The target is a DUF4258 domain-containing protein.

Target sequence: MSGVIAAVTVRAAQRAKDLGAEKDLEALRQELEQAPRLGVRLGPPRHDGTEVRKTRIEPRDGVPGLAVAYAHTPSPPPPTVAIVAVTPD

Starting nanobody (VHH) binder, numbered sequentially: QLQLVESGGGLVQAGGSLRLSCTASGSTYDMGWFRQGPGKEREFVAYIYSDGSSTYYADSVKGRFTISRDNAKNTLYLQMNSLKSEDTAVYYCAAWVLTEDALIKVWGKGTRVTVSS

Co-folded model of the target and the binder:
């Protein structure tokens, strides 16, 4: 039971749909809800504490491996995660 | 722009009940309630998923407050039971909104709740 708001932006959702990866991205959204620091942090946090992070969805039948960028804002509560970019490897 | 309008605040006796409402002018993602008591920082009270499937509460209100939403009416509710003097605050509706590239938070103007002994 997380107190994290985890979401996929409109552009990232459309990109996942175009790539046939909607279910894969939804599974990642749920995983990030439980573990928002799962990905590797890209650079220092922004002034408001927002962390830009990167993770990957492994390739499977008909779906390429995907690089995924997301923003994690840990404070103030509730923490949020927004998946902002999805790119084929 | 999205607007949030709270209503239902007022003066209530300790042990009493009050129901707050918040109507959004458009579609939202998750929504929640925050409050700011006298001389205190704004604090989280409760939030509810965009589809209403899950709720989360601050420990101080768990078991006494119930958050709910009616997506057909774009309306968020907070049922507050067993009110205590410590619940006296301005209550703010908040909504998260998905954009092309971000998740943003929008605030209402607040509704005052005063709990008297």
């Amino acid at each position: 039971m997380s107190g994290v708001i985890a979401a996929v932006t409109v552009r990232a959702a459309q990109r996942a749909k175009d790539l046939g990866a909607e279910k894969d991205l939804e599974a990642l959204r749920q995983e990030l809800e439980q573990a928002p620091r799962l990905g590797v942090r890209l650079g220092p946090p922004r002034h408001d504490g927002t962390e830009v992070r990167k993770t990957r969805i492994e390739p499977r039948d008909g779906v390429p491996g995907l690089a995924v960028a997301y923003a994690h804002t840990p404070s103030p509560p509730p923490p949020t995660v927004a998946i902002v970019a999805v790119t084929p490897d | 722009q999205l607007q949030l309008v709270e209503s239902g605040g007022g003066l209530v006796q300790a042990g009493g009940s009050l129901r707050l409402s918040c109507t959004a002018s458009g579609s939202t993602y998750d929504m929640g309630w925050f409050r700011q008591g006298p001389g205190k920082e704004r604090e989280f009270v409760a939030y509810i998923y965009s589809d209403g499937s899950s709720t989360y509460y601050a420990d101080s209100v768990k078991g006494r407050f119930t958050i709910s939403r009616d997506n057909a009416k774009n309306t968020l509710y907070l049922q507050m039971n067993s009110l205590k003097s410590e619940d006296t605050a301005v209550y703010y509706c908040a909504a998260w909104v998905l954009t092309e590239d971000a998740l943003i938070k929008v605030w209402g103007k607040g509704t005052r709740v005063t709990v008297s002994s």

All structures and outcomes described here come from computational prediction and scoring of the interface, not from measurement.

## Variant 1: D101I

D101I is expected to reduce affinity sharply relative to the starting design, which serves as the template until a variant surpasses it. Binder Asp101 forms a salt bridge with Arg11 in a target helix, an interaction that isoleucine cannot make. The starting design may depend on this pairing, but the variant cannot be placed reliably on the target, so the cause is uncertain.

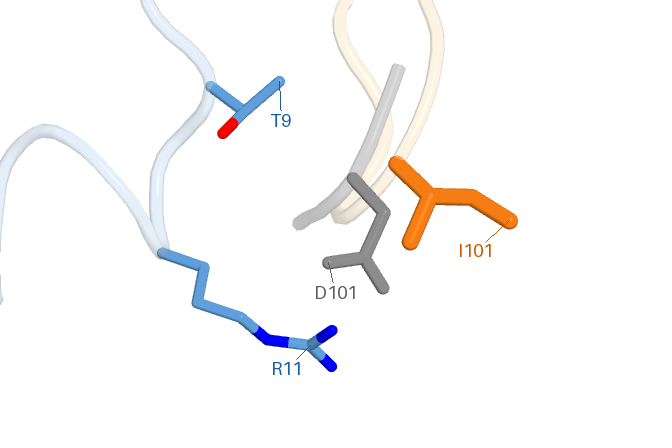
D101I beside target Thr9 and Arg11, with the old side chain in gray, the new one in orange and target residues in blue. Only one of the repeated predictions is pictured each time, with dashes for its possible hydrogen bonds; the discussion ignores those that don't recur across predictions.

## Variant 2: A102L

A102L gives a much poorer predicted binder. Binder Ala102 only grazes target Thr9, and with leucine there is no dependable model of the complex. The larger side chain may be hard to accommodate here.

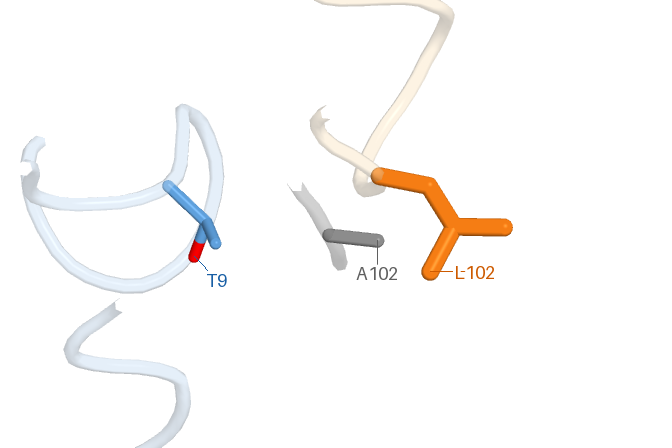
A102L overlaid on the template's pose, near target Thr9.

## Variant 3: K105Y

By the score, K105Y is far inferior to the template. Binder Lys105 makes marginal contact with target Pro76, and the tyrosine variant has no well-defined binding mode. So slight an original contact does not explain the loss.

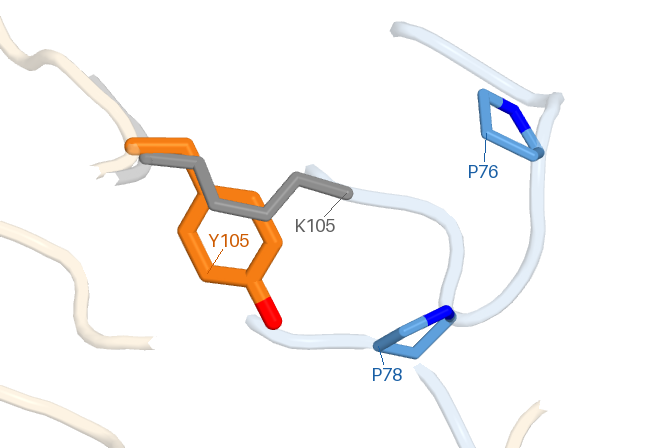
K105Y superimposed on the template's pose, with target Pro76 and Pro78.

## Variant 4: K105F

K105F is also a far poorer predicted binder, again without a reliable placement. Rings with and without a hydroxyl fare alike, which suggests that aromatic bulk or the loss of lysine's charge matters more than the faint contact with target Pro76.

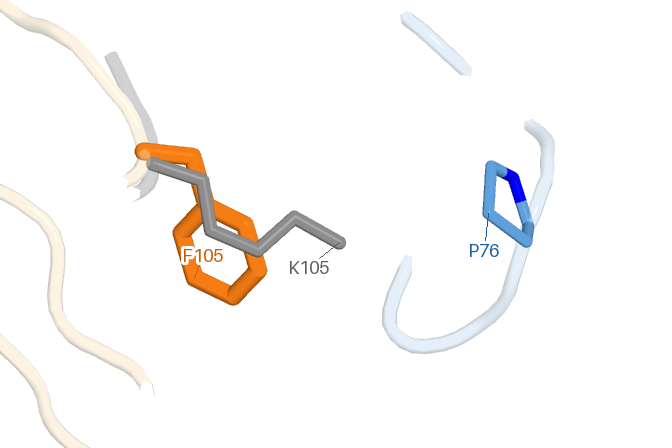
K105F in the template's pose, next to target Pro76.

## Variant 5: Y29L+T99W

A large drop in affinity is expected for Y29L+T99W. Binder Tyr29 lies against Ile5 and Ala7 of a target strand and hydrogen-bonds to the backbone of Ala6 between them, while binder Thr99 shares a backbone hydrogen bond with target Val10. Leucine lacks the ring and hydroxyl, and tryptophan adds bulk where the backbones meet. Either could be responsible, and the modelled complex is too uncertain to tell.

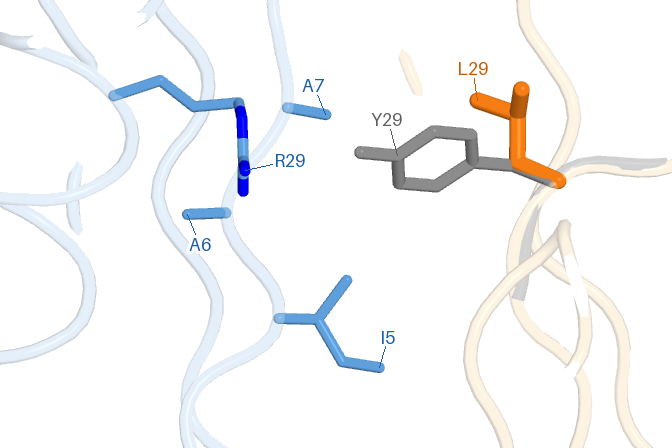
Y29L laid onto the template's pose, with target Ile5, Ala6, Ala7 and Arg29.

## Variant 6: T99A+D101T

T99A+D101T scores as greatly inferior and yields no trustworthy binding geometry. Alanine could in principle keep the backbone bond to target Val10, whereas threonine cannot reproduce the salt bridge to target Arg11. The pair does not reveal what each substitution costs.

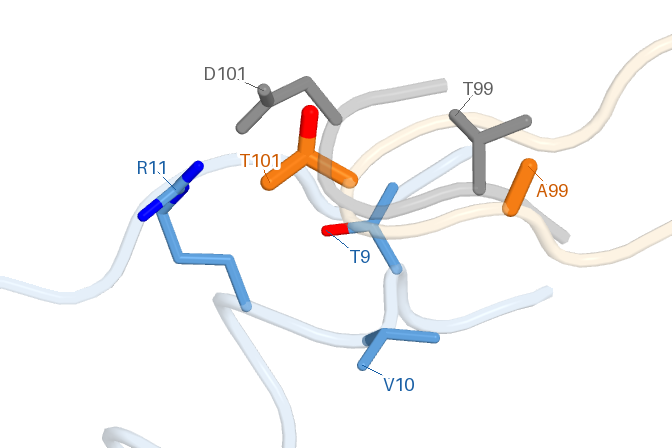
T99A+D101T overlaid on the template's pose, alongside target Thr9, Val10 and Arg11.

## Variant 7: E100L+A102G

E100L+A102G is expected to reduce affinity severely, so the starting design remains the template. Binder Glu100 rests against target Val10 and hydrogen-bonds through its backbone to target Thr9 and Arg11. The variant's placement is unresolved, but losing the charge or adding a flexible glycine might unsettle this binder loop.

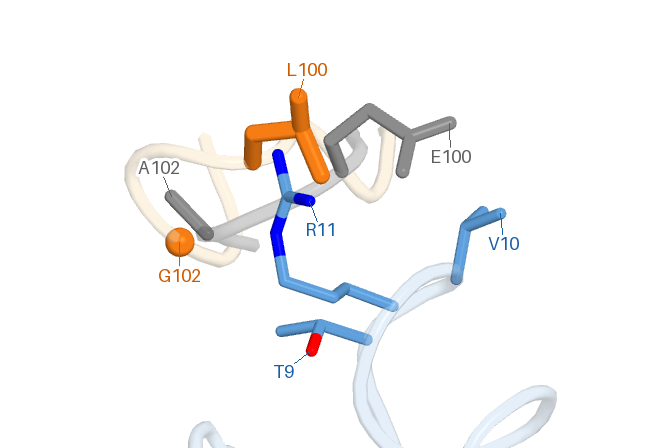
E100L+A102G superimposed on the template's pose, with target Thr9, Val10 and Arg11.

## Variant 8: S54R

S54R is expected to enhance affinity greatly, and this variant becomes the template. Neither serine nor arginine at binder position 54 contacts the target consistently. New packing appears elsewhere: binder Tyr29 meets target Ala6, and binder Phe44 and Tyr47 meet target Ser2. The effect may therefore be indirect, since the residue's own contacts do not account for it.

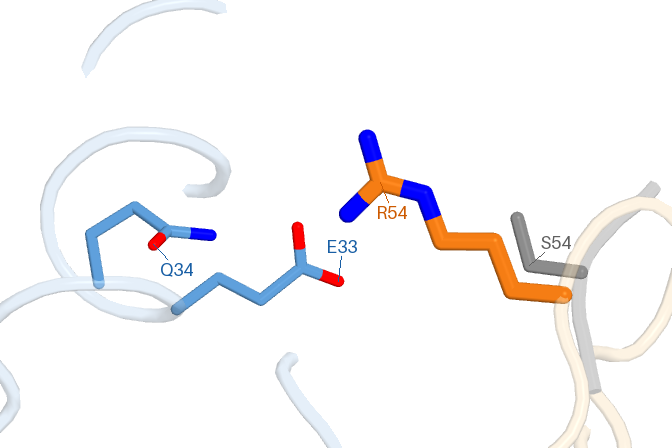
S54R shown with target Glu33 and Gln34.

## Variant 9: Y49R+E100V

Y49R+E100V is a better predicted binder, and both substitutions are carried forward. Binder Tyr49 hydrogen-bonds to target Glu33, whereas Arg49 lies near target Arg29, a normally unfavorable meeting of like charges. Binder Val100 retains the backbone hydrogen bonds and shifts its packing from target Val10 to Arg11. These contacts offer no clear reason for the gain, and neither substitution can be credited alone.

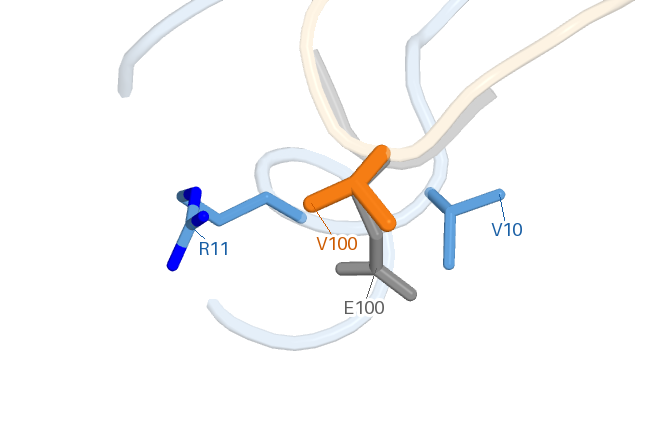
E100V beside target Val10 and Arg11.

## Variant 10: L98V+V100E

L98V+V100E is superior by the score and becomes the template. Binder Leu98 only brushes target Ala7, Val8 and Thr9, while the shorter Val98 settles against Thr9. The restored Glu100 again packs against target Val10, with its backbone bonds intact. In this model, binder Arg49 also forms a salt bridge with target Glu33. A closer fit of the loop plausibly helps, although the two contributions are not separated.

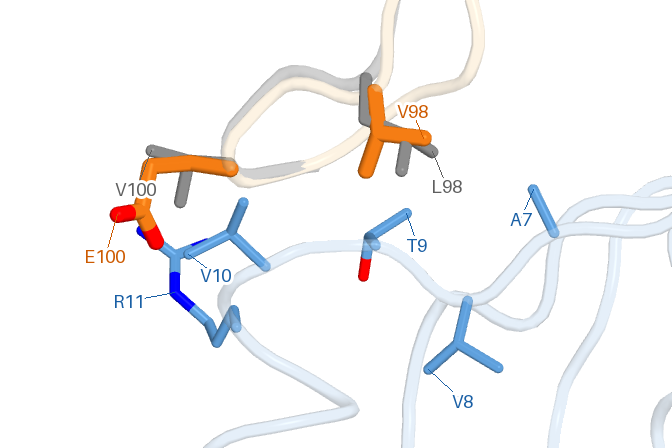
L98V+V100E along the target segment from Ala7 to Arg11.

## Variant 11: Y47M+D101L

Predicted affinity is essentially unchanged by Y47M+D101L, and the template is retained. Binder Met47 keeps tyrosine's contacts with target Gly3, Ile5 and Pro78, but loses Ser2 and the hydrogen bond to the Val4 backbone. Binder Leu101 packs against target Arg11 in place of the salt bridge. Nonpolar contact appears sufficient at both sites in this template, though opposing effects could cancel.

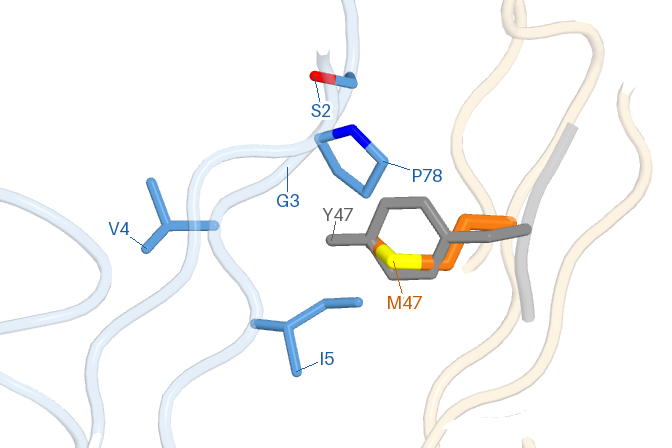
Y47M among target Ser2, Gly3, Val4, Ile5 and Pro78.

## Variant 12: D101K

D101K is comparable to the template by the score and is not adopted. Lysine gives up the salt bridge and brings a positive charge close to target Arg11, yet still packs against it. The bridge thus seems dispensable here, and the heavy penalty for D101I may reflect the more fragile starting interface or isoleucine's branched shape.

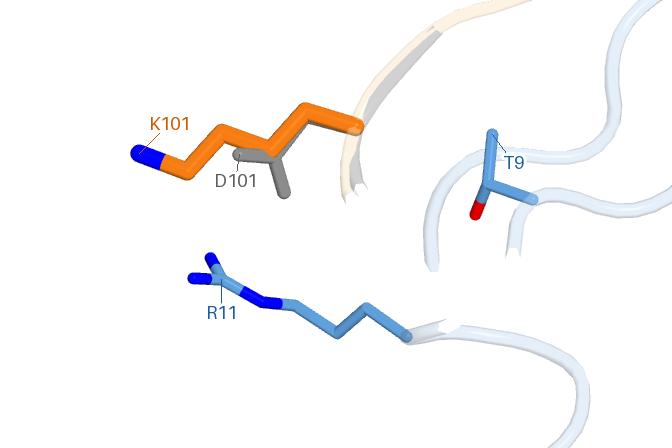
D101K near target Thr9 and Arg11.

## Variant 13: D101E

D101E is neither a better nor a poorer predicted binder, so Asp101 stays. Glutamate preserves the salt bridge to target Arg11 and adds packing against it. The absence of a gain supports the view that this template tolerates varied side chains at binder position 101.

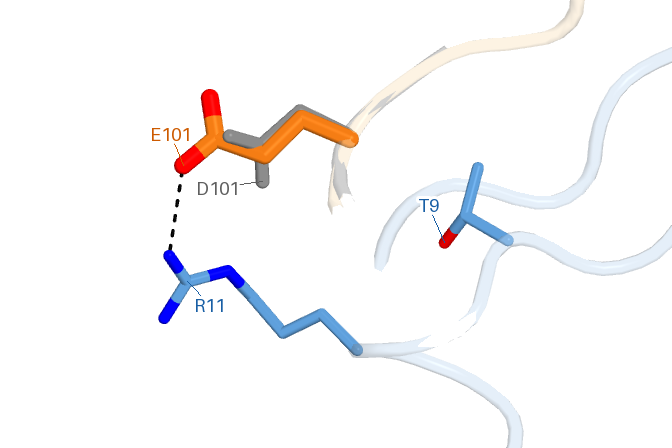
D101E with target Thr9 and Arg11.

## Variant 14: Y47R+W96S

Y47R+W96S is expected to reduce affinity markedly and is set aside. Of binder Tyr47's contacts, arginine keeps only target Ile5. Binder Trp96 covers target Ile5 and Pro78, whereas serine scarcely reaches Ile5, and binder Tyr56 also loses target Gly3.

Binder Leu103 gains contact with target Ile5, and binder Lys105 gains hydrogen bonds to the target backbone at Pro76 and Pro78, but these do not compensate. Stripping two aromatic rings from a nonpolar patch is the likely cause, with the share of each unknown.

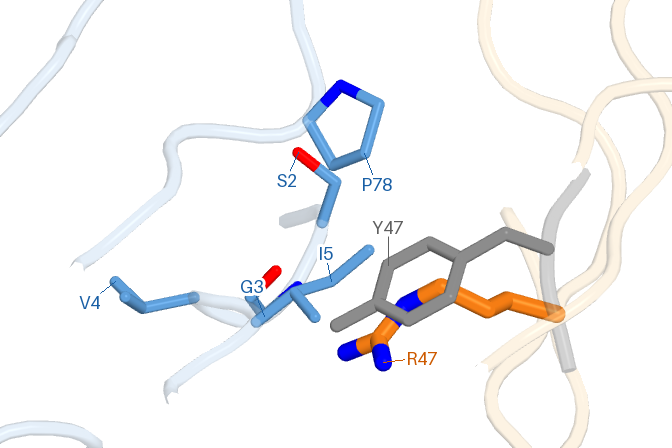
Y47R with target Ser2, Gly3, Val4, Ile5 and Pro78.

## Variant 15: Y29F+Y56H

Y29F+Y56H is inferior by the score and is not kept. Binder Phe29 lacks the hydroxyl needed to bond to the target Ala6 backbone, and it also loses steady packing along Ile5 to Ala7. Binder His56 keeps target Gly3 but not Ser2.

Binder Asp30, Phe44 and Tyr47 lose contact with target Ile5, Ser2 and Gly3, respectively, while binder Arg54 gains a salt bridge to target Glu33. The Tyr29 hydroxyl may anchor its ring on the strand, but the accompanying substitution prevents a firm assignment.

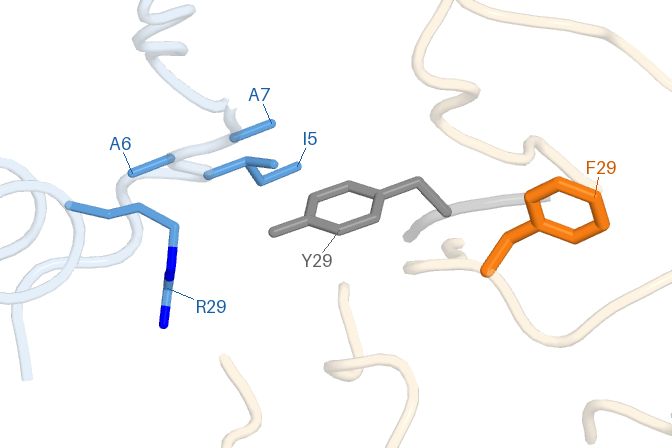
Y29F shown with target Ile5, Ala6, Ala7 and Arg29.

## Variant 16: R49Y+E100R

With R49Y+E100R the design is a poorer predicted binder, and the template stands. Binder Tyr49 offers target Glu33 a hydrogen bond in place of a salt bridge. Binder Arg100 keeps the backbone bonds but moves its packing from target Val10 to the similarly charged Arg11. Less favorable electrostatics at either site could explain the decline.

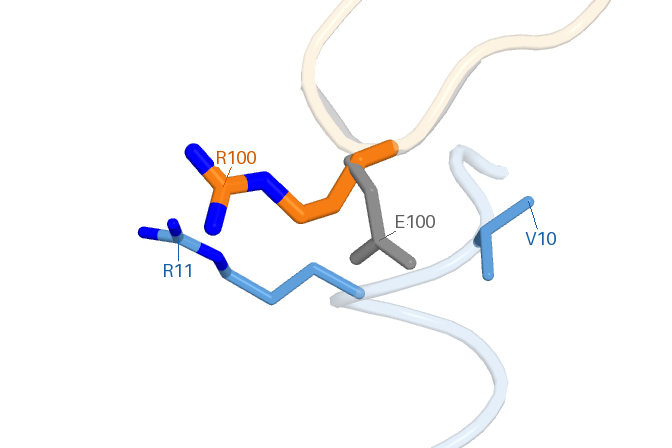
E100R next to target Val10 and Arg11.

## Final design and target preferences

The best design by the score is variant 10, which carries Y49R+S54R+L98V relative to the start and is a far better predicted binder.

Final sequence: QLQLVESGGGLVQAGGSLRLSCTASGSTYDMGWFRQGPGKEREFVAYIRSDGSRTYYADSVKGRFTISRDNAKNTLYLQMNSLKSEDTAVYYCAAWVVTEDALIKVWGKGTRVTVSS

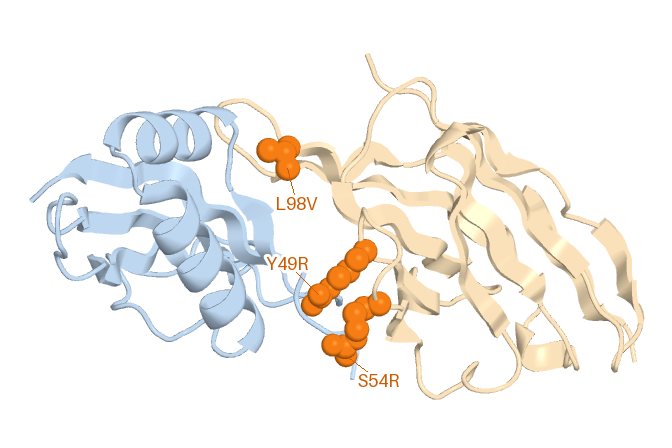
The whole final complex, with the target in pale blue, the binder in pale orange and the side chains of Y49R+S54R+L98V as orange spheres.

The predictions favor broad, largely aromatic coverage of the target's N-terminal segment and its Pro77–Pro78 loop. Binder Tyr29 supplies both a ring and a hydrogen bond along the strand. Binder Tyr47 and Trp96 cover target Ile5 and Pro78, supported by binder Asp30, Phe34, Phe44, Tyr56 and Leu103. Methionine appears tolerable at position 47.

At target Thr9 to Arg11, the models favor backbone hydrogen bonds from binder Thr99 and Glu100, with a compact valine at 98. Binder position 101 accepts several side chains in the improved template. Arginine is preferred at binder position 54, the only gain traced to a single substitution, and appears suitable at 49, where it pairs with target Glu33.

The predictions disfavor aromatic residues at binder position 105, leucine at 102 and isoleucine at 101, at least in the starting design. Paired substitutions further argue against replacing Tyr29, exchanging both Tyr47 and Trp96 for polar residues, or placing arginine at 100 beside target Arg11.